# Side-chain replacements in a nanobody against a Gilliamella EthD domain-containing protein

An exposed helical surface rich in polar side chains poses a chemical problem: a binder must displace water from groups that are already well solvated, and repay that cost through close packing and well-aligned hydrogen bonds. The site considered here, on an EthD domain-containing protein from Gilliamella, was of this kind, with charged and amide groups lying among aromatic and small aliphatic ones.

Target sequence: MIKLITLVKRKKTLSYQEFEDYWRNHHATLVNSQKEALGIYRYVQSVPLQDKKPGNAMRNSRGAPFFDYDGMAEIWWQSKEKMLNIRTSPEAKKAIQLLLDDENQFVDHSQSLIWYVTERTII

Starting nanobody sequence: DVQLVESGGGLVQPGGSLRLSCAASGFTFGSYWMGWFRQAPGKEREFIGTINASGSKAWYAVSEKGRFTISRDNSKNTLYLQMNSLRPEDTAVYYCARITNTKKAELHWYWGQGTLVTVSS

Predicted complex (target, then binder):
Amino acid sequence: MIKLITLVKRKKTLSYQEFEDYWRNHHATLVNSQKEALGIYRYVQSVPLQDKKPGNAMRNSRGAPFFDYDGMAEIWWQSKEKMLNIRTSPEAKKAIQLLLDDENQFVDHSQSLIWYVTERTII
Amino acid sequence: DVQLVESGGGLVQPGGSLRLSCAASGFTFGSYWMGWFRQAPGKEREFIGTINASGSKAWYAVSEKGRFTISRDNSKNTLYLQMNSLRPEDTAVYYCARITNTKKAELHWYWGQGTLVTVSS
């Protein structure tokens, strides 16, 4: 499994509710419609917990810095080969562009973090 | 049972307009975001856009470039797609869809049977 992680910061012009509605309903639908072209195995959106107390306690006890990302997206591929194939076909290239163009409607990429990981299951 | 029934398709000349309808039953229509898709012969189903539950705002896939308008009438449990400046490449079966996004469930898109739009001279 290869996973792409994105910590998402919304565009300054959007309220959190506008961002969350768009992301959950419109962008999620677009991603699902492109899953075959991109070979996506799994896609998950994570949103901040409404109750801030537990997260504040965890951050404070560790001296961790404040952050205000609006969500996290996770995309899985079954293998590195399948992930690398997202740049090899016309269908995949078109799908990548469609997703990027849509992200430009609601994501501030300059304030977002994106990286690939492999997973090690402990429990 | 959830049912979505599209209508209003047919033969239209290039440059023409057409309004598709989708009659919804078996769920609380006004509580759901709705969407439109289309599928041209030999191609995968293409996303057109969505409209929020109240109908106050709609969003479109970038490729549509303002020719299509999604609207809804919650008092009639009906979703609409207005298509203008139609082109031969708009020839497809058009599907309405109910969008569902919950914490514990995969997206469960319920699809209508589709209505055929043919754009040719």
């Amino acid at each position: 499994m290869i996973k792409l992680i994105t910590l998402v910061k919304r565009k300054k012009t959007l309220s959190y509710q506008e961002f969350e509605d768009y992301w959950r309903n419109h962008h999620a639908t677009l991603v699902n419609s492109q899953k075959e072209a991109l070979g996506i195995y799994r896609y998950v959106q994570s949103v901040p917990l409404q109750d801030k107390k537990p997260g504040n306690a965890m951050r404070n006890s560790r001296g961790a810095p404040f952050f205000d990302y609006d969500g996290m997206a996770e995309i899985w591929w079954q293998s590195k080969e399948k992930m690398l194939n997202i740049r090899t076909s016309p269908e995949a290239k078109k799908a990548i562009q469609l997703l990027l163009d849509d992200e430009n409607q609601f994501v501030d990429h300059s304030q977002s973090l994106i990286w690939y990981v492999t997973e090690r299951t402990i429990i | 049972d959830v049912q979505l029934v599209e209508s209003g398709g047919g033969l239209v000349q290039p440059g023409g307009s057409l309004r598709l309808s989708c009659a919804a039953s078996g769920f609380t229509f006004g509580s759901y975001w709705m969407g439109w898709f289309r599928q041209a012969p030999g191609k995968e189903r293409e996303f057109i856009g969505t409209i929020n539950a109240s109908g106050s705002k709609a969003w479109y896939a970038v490729s549509e470039k303002g020719r299509f308008t999604i609207s809804r009438d919650n008092s009639k449990n009906t979703l609409y797609l207005q298509m203008n400046s139609l082109r031969p490449e708009d020839t497809a079966v058009y599907y309405c869809a109910r969008i569902t996004n919950t914490k514990k469930a995969e997206l469960h898109w319920y699809w209508g049977q589709g209505t055929l739009v043919t754009v040719s001279s």

All structures and changes in binding were computed, and none was confirmed by measurement. Residues are numbered sequentially along each chain, not by an antibody scheme. Each round made one replacement in the best design so far, called the reference.

## CDR contacts along the helical face

In the starting model, binder W33 in CDR1 lay against target D21 and N25. In CDR2, T50 hydrogen-bonded to target H26, and W59 covered target Y22 and H26. Framework residues F37 and F47 met target T29, with F47 extending to H26 and L30. From CDR3, L107 rested on target A28, and W109 on target T29 and N32.

Round 1 tested W33M in CDR1, which was predicted to bind worse. The tryptophan had offered a broad, rigid surface to target D21 and N25, and the narrower, more flexible methionine may have covered them less well. The variant could not be placed reliably on the target, so its own contacts were unknown.

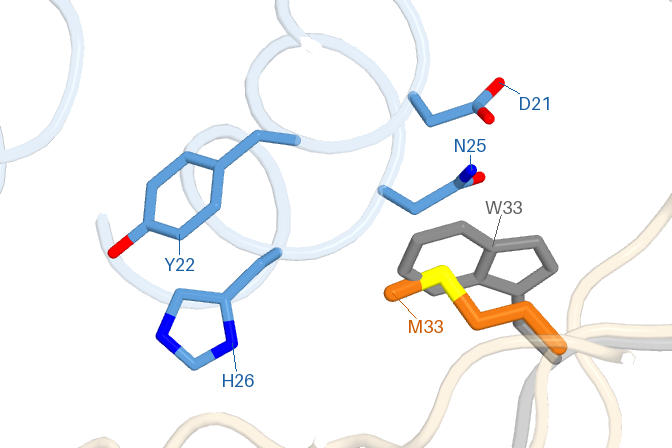
W33M near target D21, Y22, N25 and H26, with the old side chain in gray, the new one in orange and target residues in blue. Each close-up shows one of several predicted models, with close polar atoms joined by dashes; the text counts only contacts that most of the models share.

In round 2, W33N was strongly disfavored by the calculation. An amide could in principle hydrogen-bond to target D21 or N25, but no dependable binding geometry emerged. Asparagine was probably too short to replace the packing of the indole ring, however well its polarity appeared to suit these neighbors.

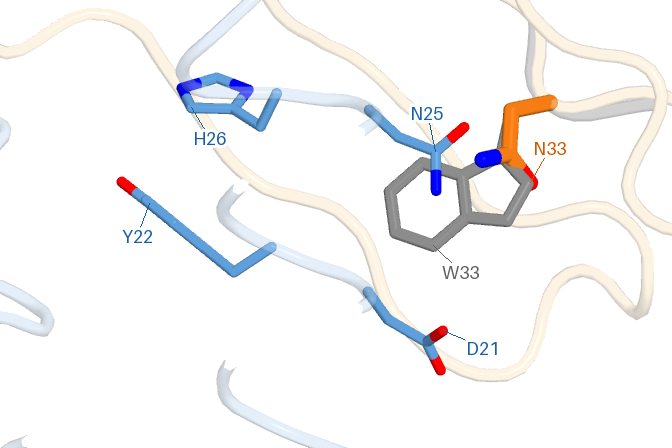
W33N overlaid on the reference pose, beside target D21, Y22, N25 and H26.

Round 3 introduced T50L in CDR2, and the variant ranked far lower. Leucine removed the hydroxyl available for bonding to target H26 and added nonpolar bulk. Either change could have disturbed the fit, and the modelled complex was too uncertain to separate them.

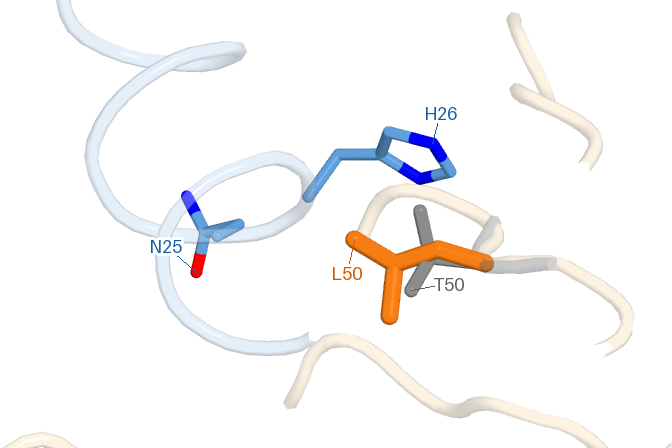
T50L superimposed on the reference pose, with target N25 and H26.

N101I, made in CDR3 in round 4, was predicted to diminish binding sharply. The asparagine had only grazed target R24 and N25, and the isoleucine variant had no well-defined placement. Such marginal contacts did not explain so large a loss, although isoleucine may have been too bulky for the loop in this design.

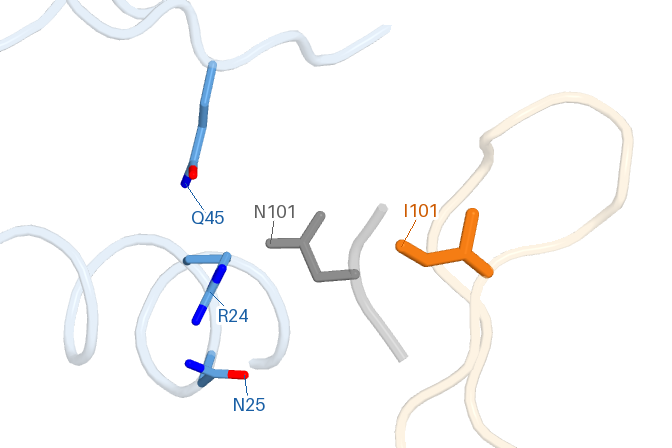
N101I laid onto the reference pose, near target R24, N25 and Q45.

Round 5 examined T50E, which ranked lower than the reference, still the starting design. Glutamate can accept a hydrogen bond from histidine, but it is longer than threonine and its charge is costly to bury. It probably could not reproduce the short link to target H26, though no trustworthy model was available to show this.

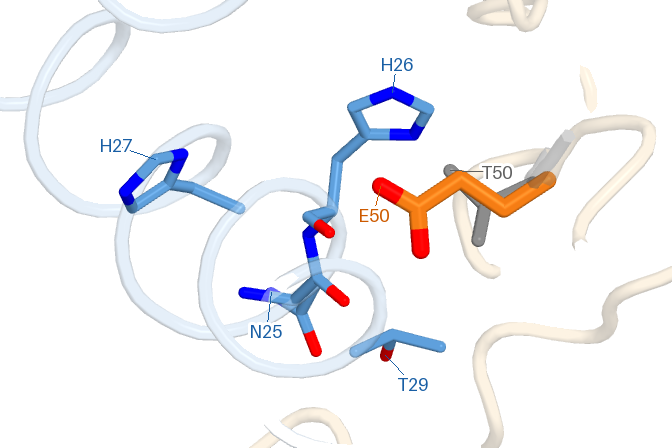
T50E overlaid on the reference pose, among target N25, H26, H27 and T29.

## The CDR3 flank and the histidine patch

In round 6, the CDR3 replacement W109L was predicted to bind better and became the reference. Tryptophan had packed against target T29 and N32, whereas leucine merely brushed them. Added contact therefore did not account for the gain. One possibility was that the smaller side chain let CDR3 settle more comfortably against the helix.

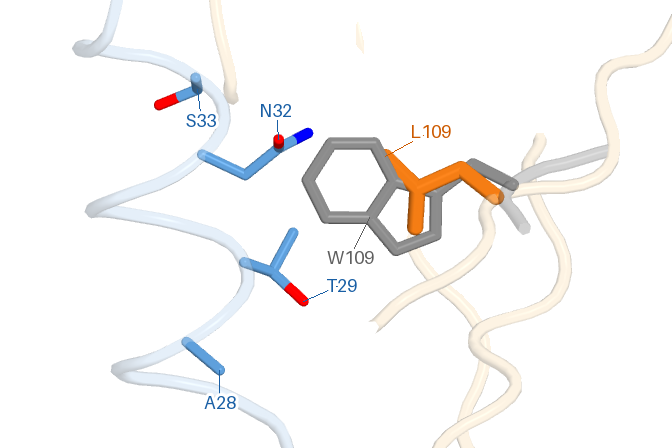
W109L beside target A28, T29, N32 and S33.

Round 7 placed I99Q in CDR3 of this reference, and the calculation strongly disfavored it. Isoleucine had rested on target T29; glutamine instead hydrogen-bonded to target H26, and the nanobody shifted. Binder W33 gained contact with target Y22, binder T100 with target N25, and the backbone of binder Y60 bonded to target Q105. However, framework F37 and F47 both left target T29, and F47 also left target L30. The new interactions apparently did not repay the loss of this nonpolar packing.

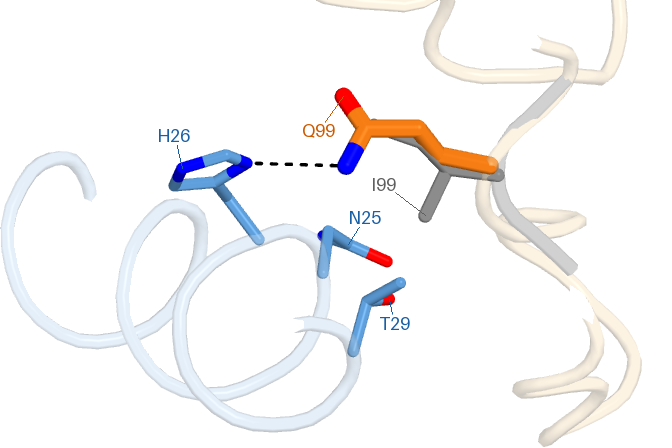
I99Q with target N25, H26 and T29, the earlier binder laid onto the new pose.

With T50A in round 8, the nanobody was predicted to bind far worse. The threonine's hydrogen bond to target H26 gave way to a faint contact from the alanine methyl group. Because alanine added no bulk, crowding was an unlikely cause, which suggested that the hydroxyl itself mattered.

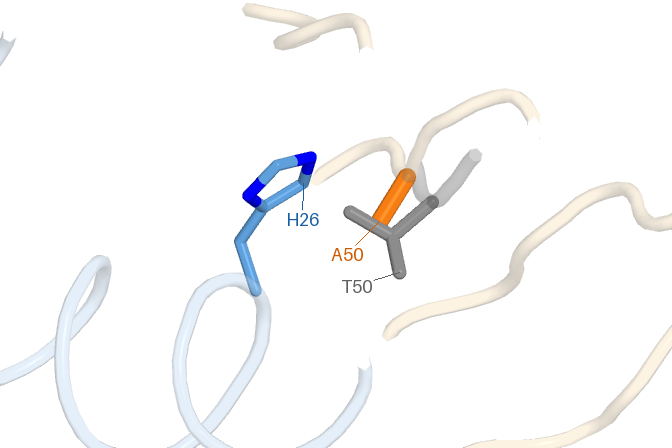
T50A next to target H26.

Round 9 tested L109K, which left predicted binding about the same and was not carried forward. Leucine had lightly touched target T29 and N32, while lysine made no persistent contact. Binder I99 gained packing on target N25, but binder L107 left target A28, and the backbone bond from binder N101 to target R24 disappeared. The charge was presumably tolerated because it could remain in water.

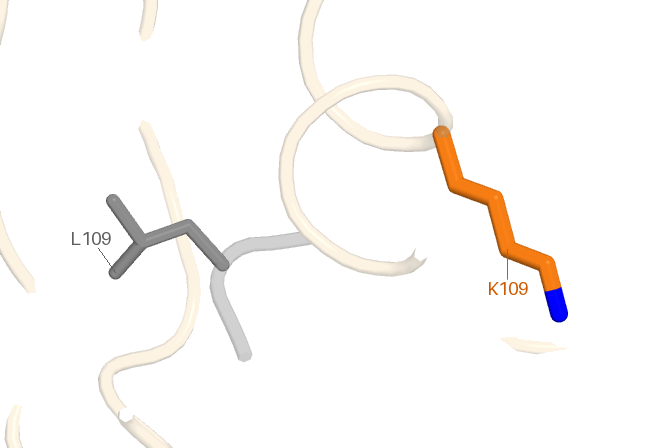
L109K with the earlier binder laid onto the new pose and no target residue close enough to draw.

W33D, in round 10, was predicted to diminish binding. In the reference, the indole spanned target D21, N25 and H26; aspartate instead formed a salt bridge with target R24. Binder F37, T50 and W59 gained packing on target S33, T29 and D21, respectively, but the hydrogen bonds from binder T50 to target H26 and from the binder N101 backbone to target R24 were lost. An ion pair thus seemed a poor exchange for the ring and the arrangement it supported.

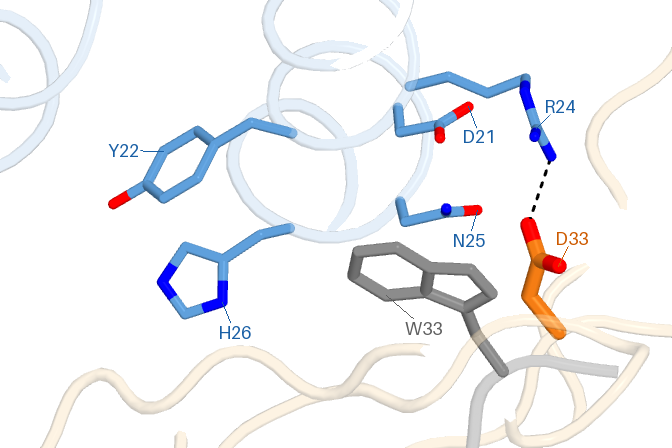
W33D among target D21, Y22, R24, N25 and H26.

Round 11 introduced T50R, which ranked far lower. A long, positively charged side chain replaced the compact hydrogen-bonding partner of target H26, and no credible pose was obtained. Arginine has ample donor groups, so the result suggested that hydrogen-bonding ability was of little use here without a suitable size.

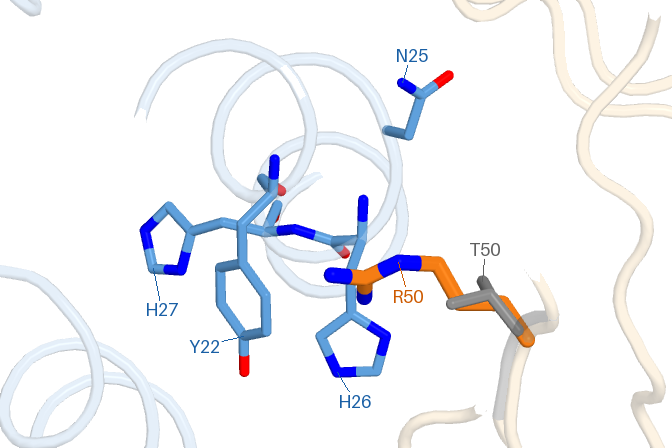
T50R superimposed on the reference pose, near target Y22, N25, H26 and H27.

## CDR3 along the helix edge

In round 12, L107Q ranked about level with the reference, and leucine was retained. Its packing on target A28 and N32 was exchanged for a glutamine hydrogen bond to target T29. Binder T100 also met target N25, and the backbone of binder K104 bonded to target R24, while binder N101 lost its packing on that arginine. These gains and losses appeared to cancel.

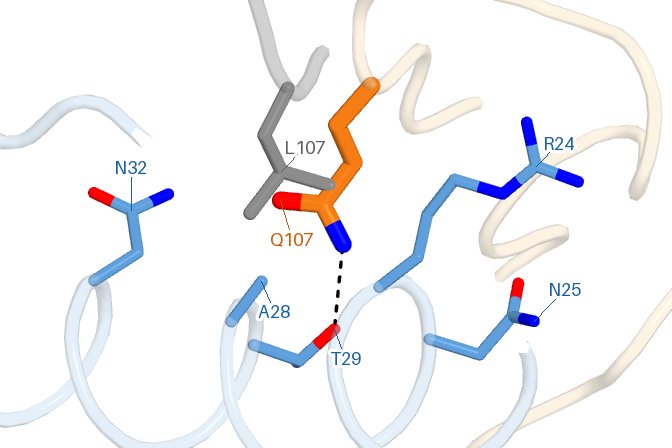
L107Q alongside target R24, N25, A28, T29 and N32.

Round 13 tested N101V, which was predicted to boost binding, making N101V+W109L the reference. The asparagine had by then packed against target R24 and formed hydrogen bonds with it involving each residue's backbone. Valine kept only the packing. A compact nonpolar group may have suited the aliphatic stem of the arginine at a lower desolvation cost. Isoleucine, only one carbon larger, had ranked far lower in round 4, which could indicate a tight size limit. That variant still carried binder W109, however, so size was not the only difference.

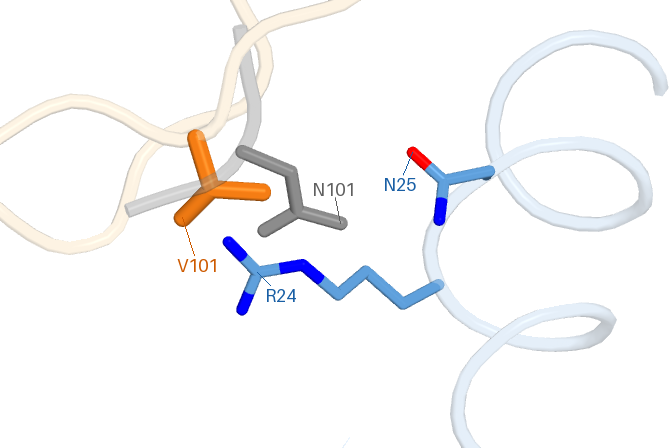
N101V beside target R24 and N25.

L109V, the replacement in round 14, was disfavored by the calculation. Valine lost the glancing contact of leucine with target T29 and N32, although binder I99 gained packing on T29. Lysine had given up the same contact without penalty, so that loss was an incomplete explanation. The short, β-branched valine may have supported the loop conformation less well than either longer residue.

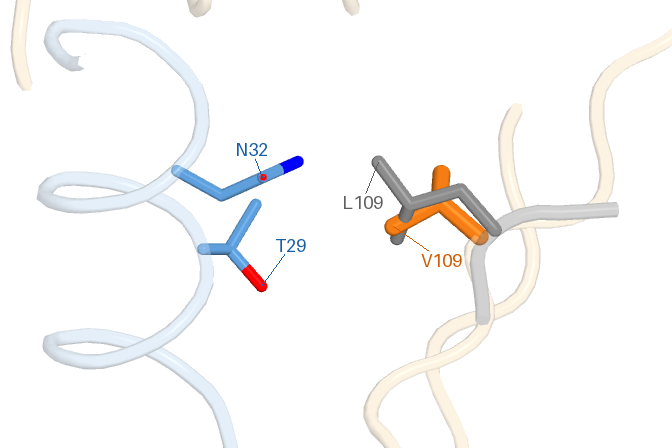
L109V near target T29 and N32.

## CDR2 against the target's aromatic residues

Round 15 introduced T50S, which was predicted to bind better and was incorporated into the reference. Threonine had both bonded to and pressed against target H26, whereas serine kept the hydrogen bond alone. Binder W33 gained a hydrogen bond to target D21, and binder I99 gained packing on target T29. Removing the methyl group while keeping the hydroxyl may have allowed the surrounding residues to seat better. This reading also fitted the lower ranks of alanine, leucine, glutamate and arginine, none of which offered a small hydroxyl-bearing side chain.

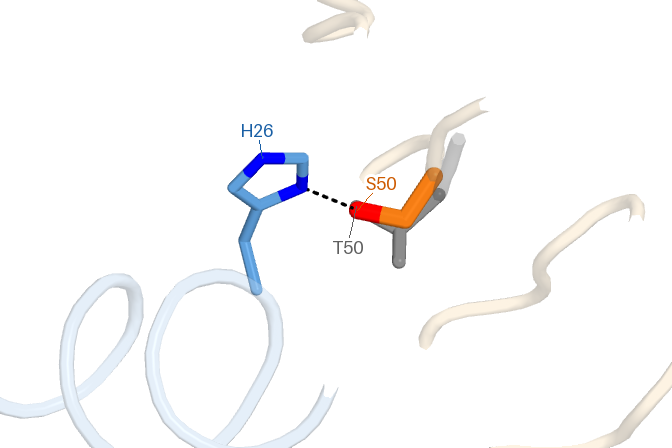
T50S next to target H26.

In round 16, W59I in CDR2 made no appreciable difference to predicted binding, and the reference was kept. Isoleucine lay against target Y22 and H26, as tryptophan had. This position therefore seemed able to use nonpolar bulk without requiring an aromatic ring.

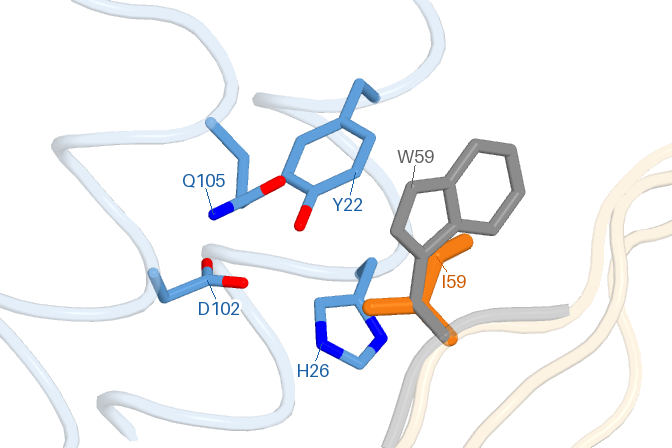
W59I with target Y22, H26, D102 and Q105.

## The interface as a whole

The best design was T50S+N101V+W109L, which ranked far higher than the start and had a confidently modelled interface.

Final nanobody sequence: DVQLVESGGGLVQPGGSLRLSCAASGFTFGSYWMGWFRQAPGKEREFIGSINASGSKAWYAVSEKGRFTISRDNSKNTLYLQMNSLRPEDTAVYYCARITVTKKAELHLYWGQGTLVTVSS

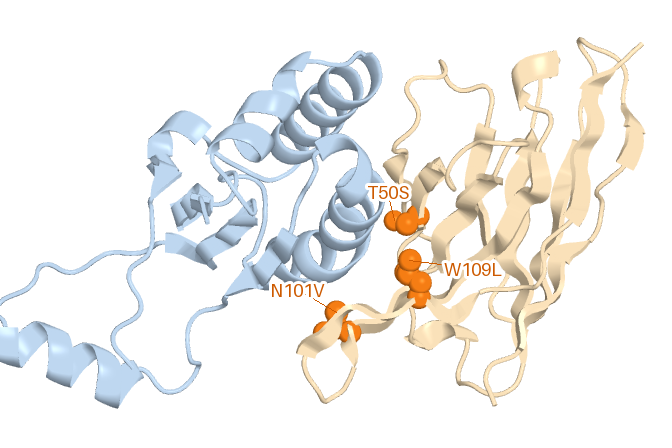
The whole final complex, with the target in pale blue, the binder in pale orange and the side chains that differ from the start as orange spheres.

In this model, binder W33, F47, S50 and W59 surrounded target H26, while binder F37, F47 and I99 converged on target T29. W33 also bonded to target D21 and extended over Y22 and N25. Toward the margins, binder V101 met target R24, binder L107 met target A28 and N32, and framework E44 lay against target E36.

For a binder to this site, the predictions favored tryptophan at position 33 and a small hydroxyl-bearing residue at 50, with serine ahead of threonine. They also favored isoleucine at 99, in a pose that kept the framework phenylalanines, themselves never varied, against target T29. Valine was the preferred residue at 101. There was more latitude at 59 (tryptophan or isoleucine), 107 (leucine or glutamine) and 109 (leucine or lysine, rather than tryptophan or valine). The calculations argued against giving up the ring at 33, enlarging residue 50 or removing its hydroxyl, placing isoleucine at 101 (at least alongside W109), and adding a polar contact at the expense of the packing around target H26 and T29.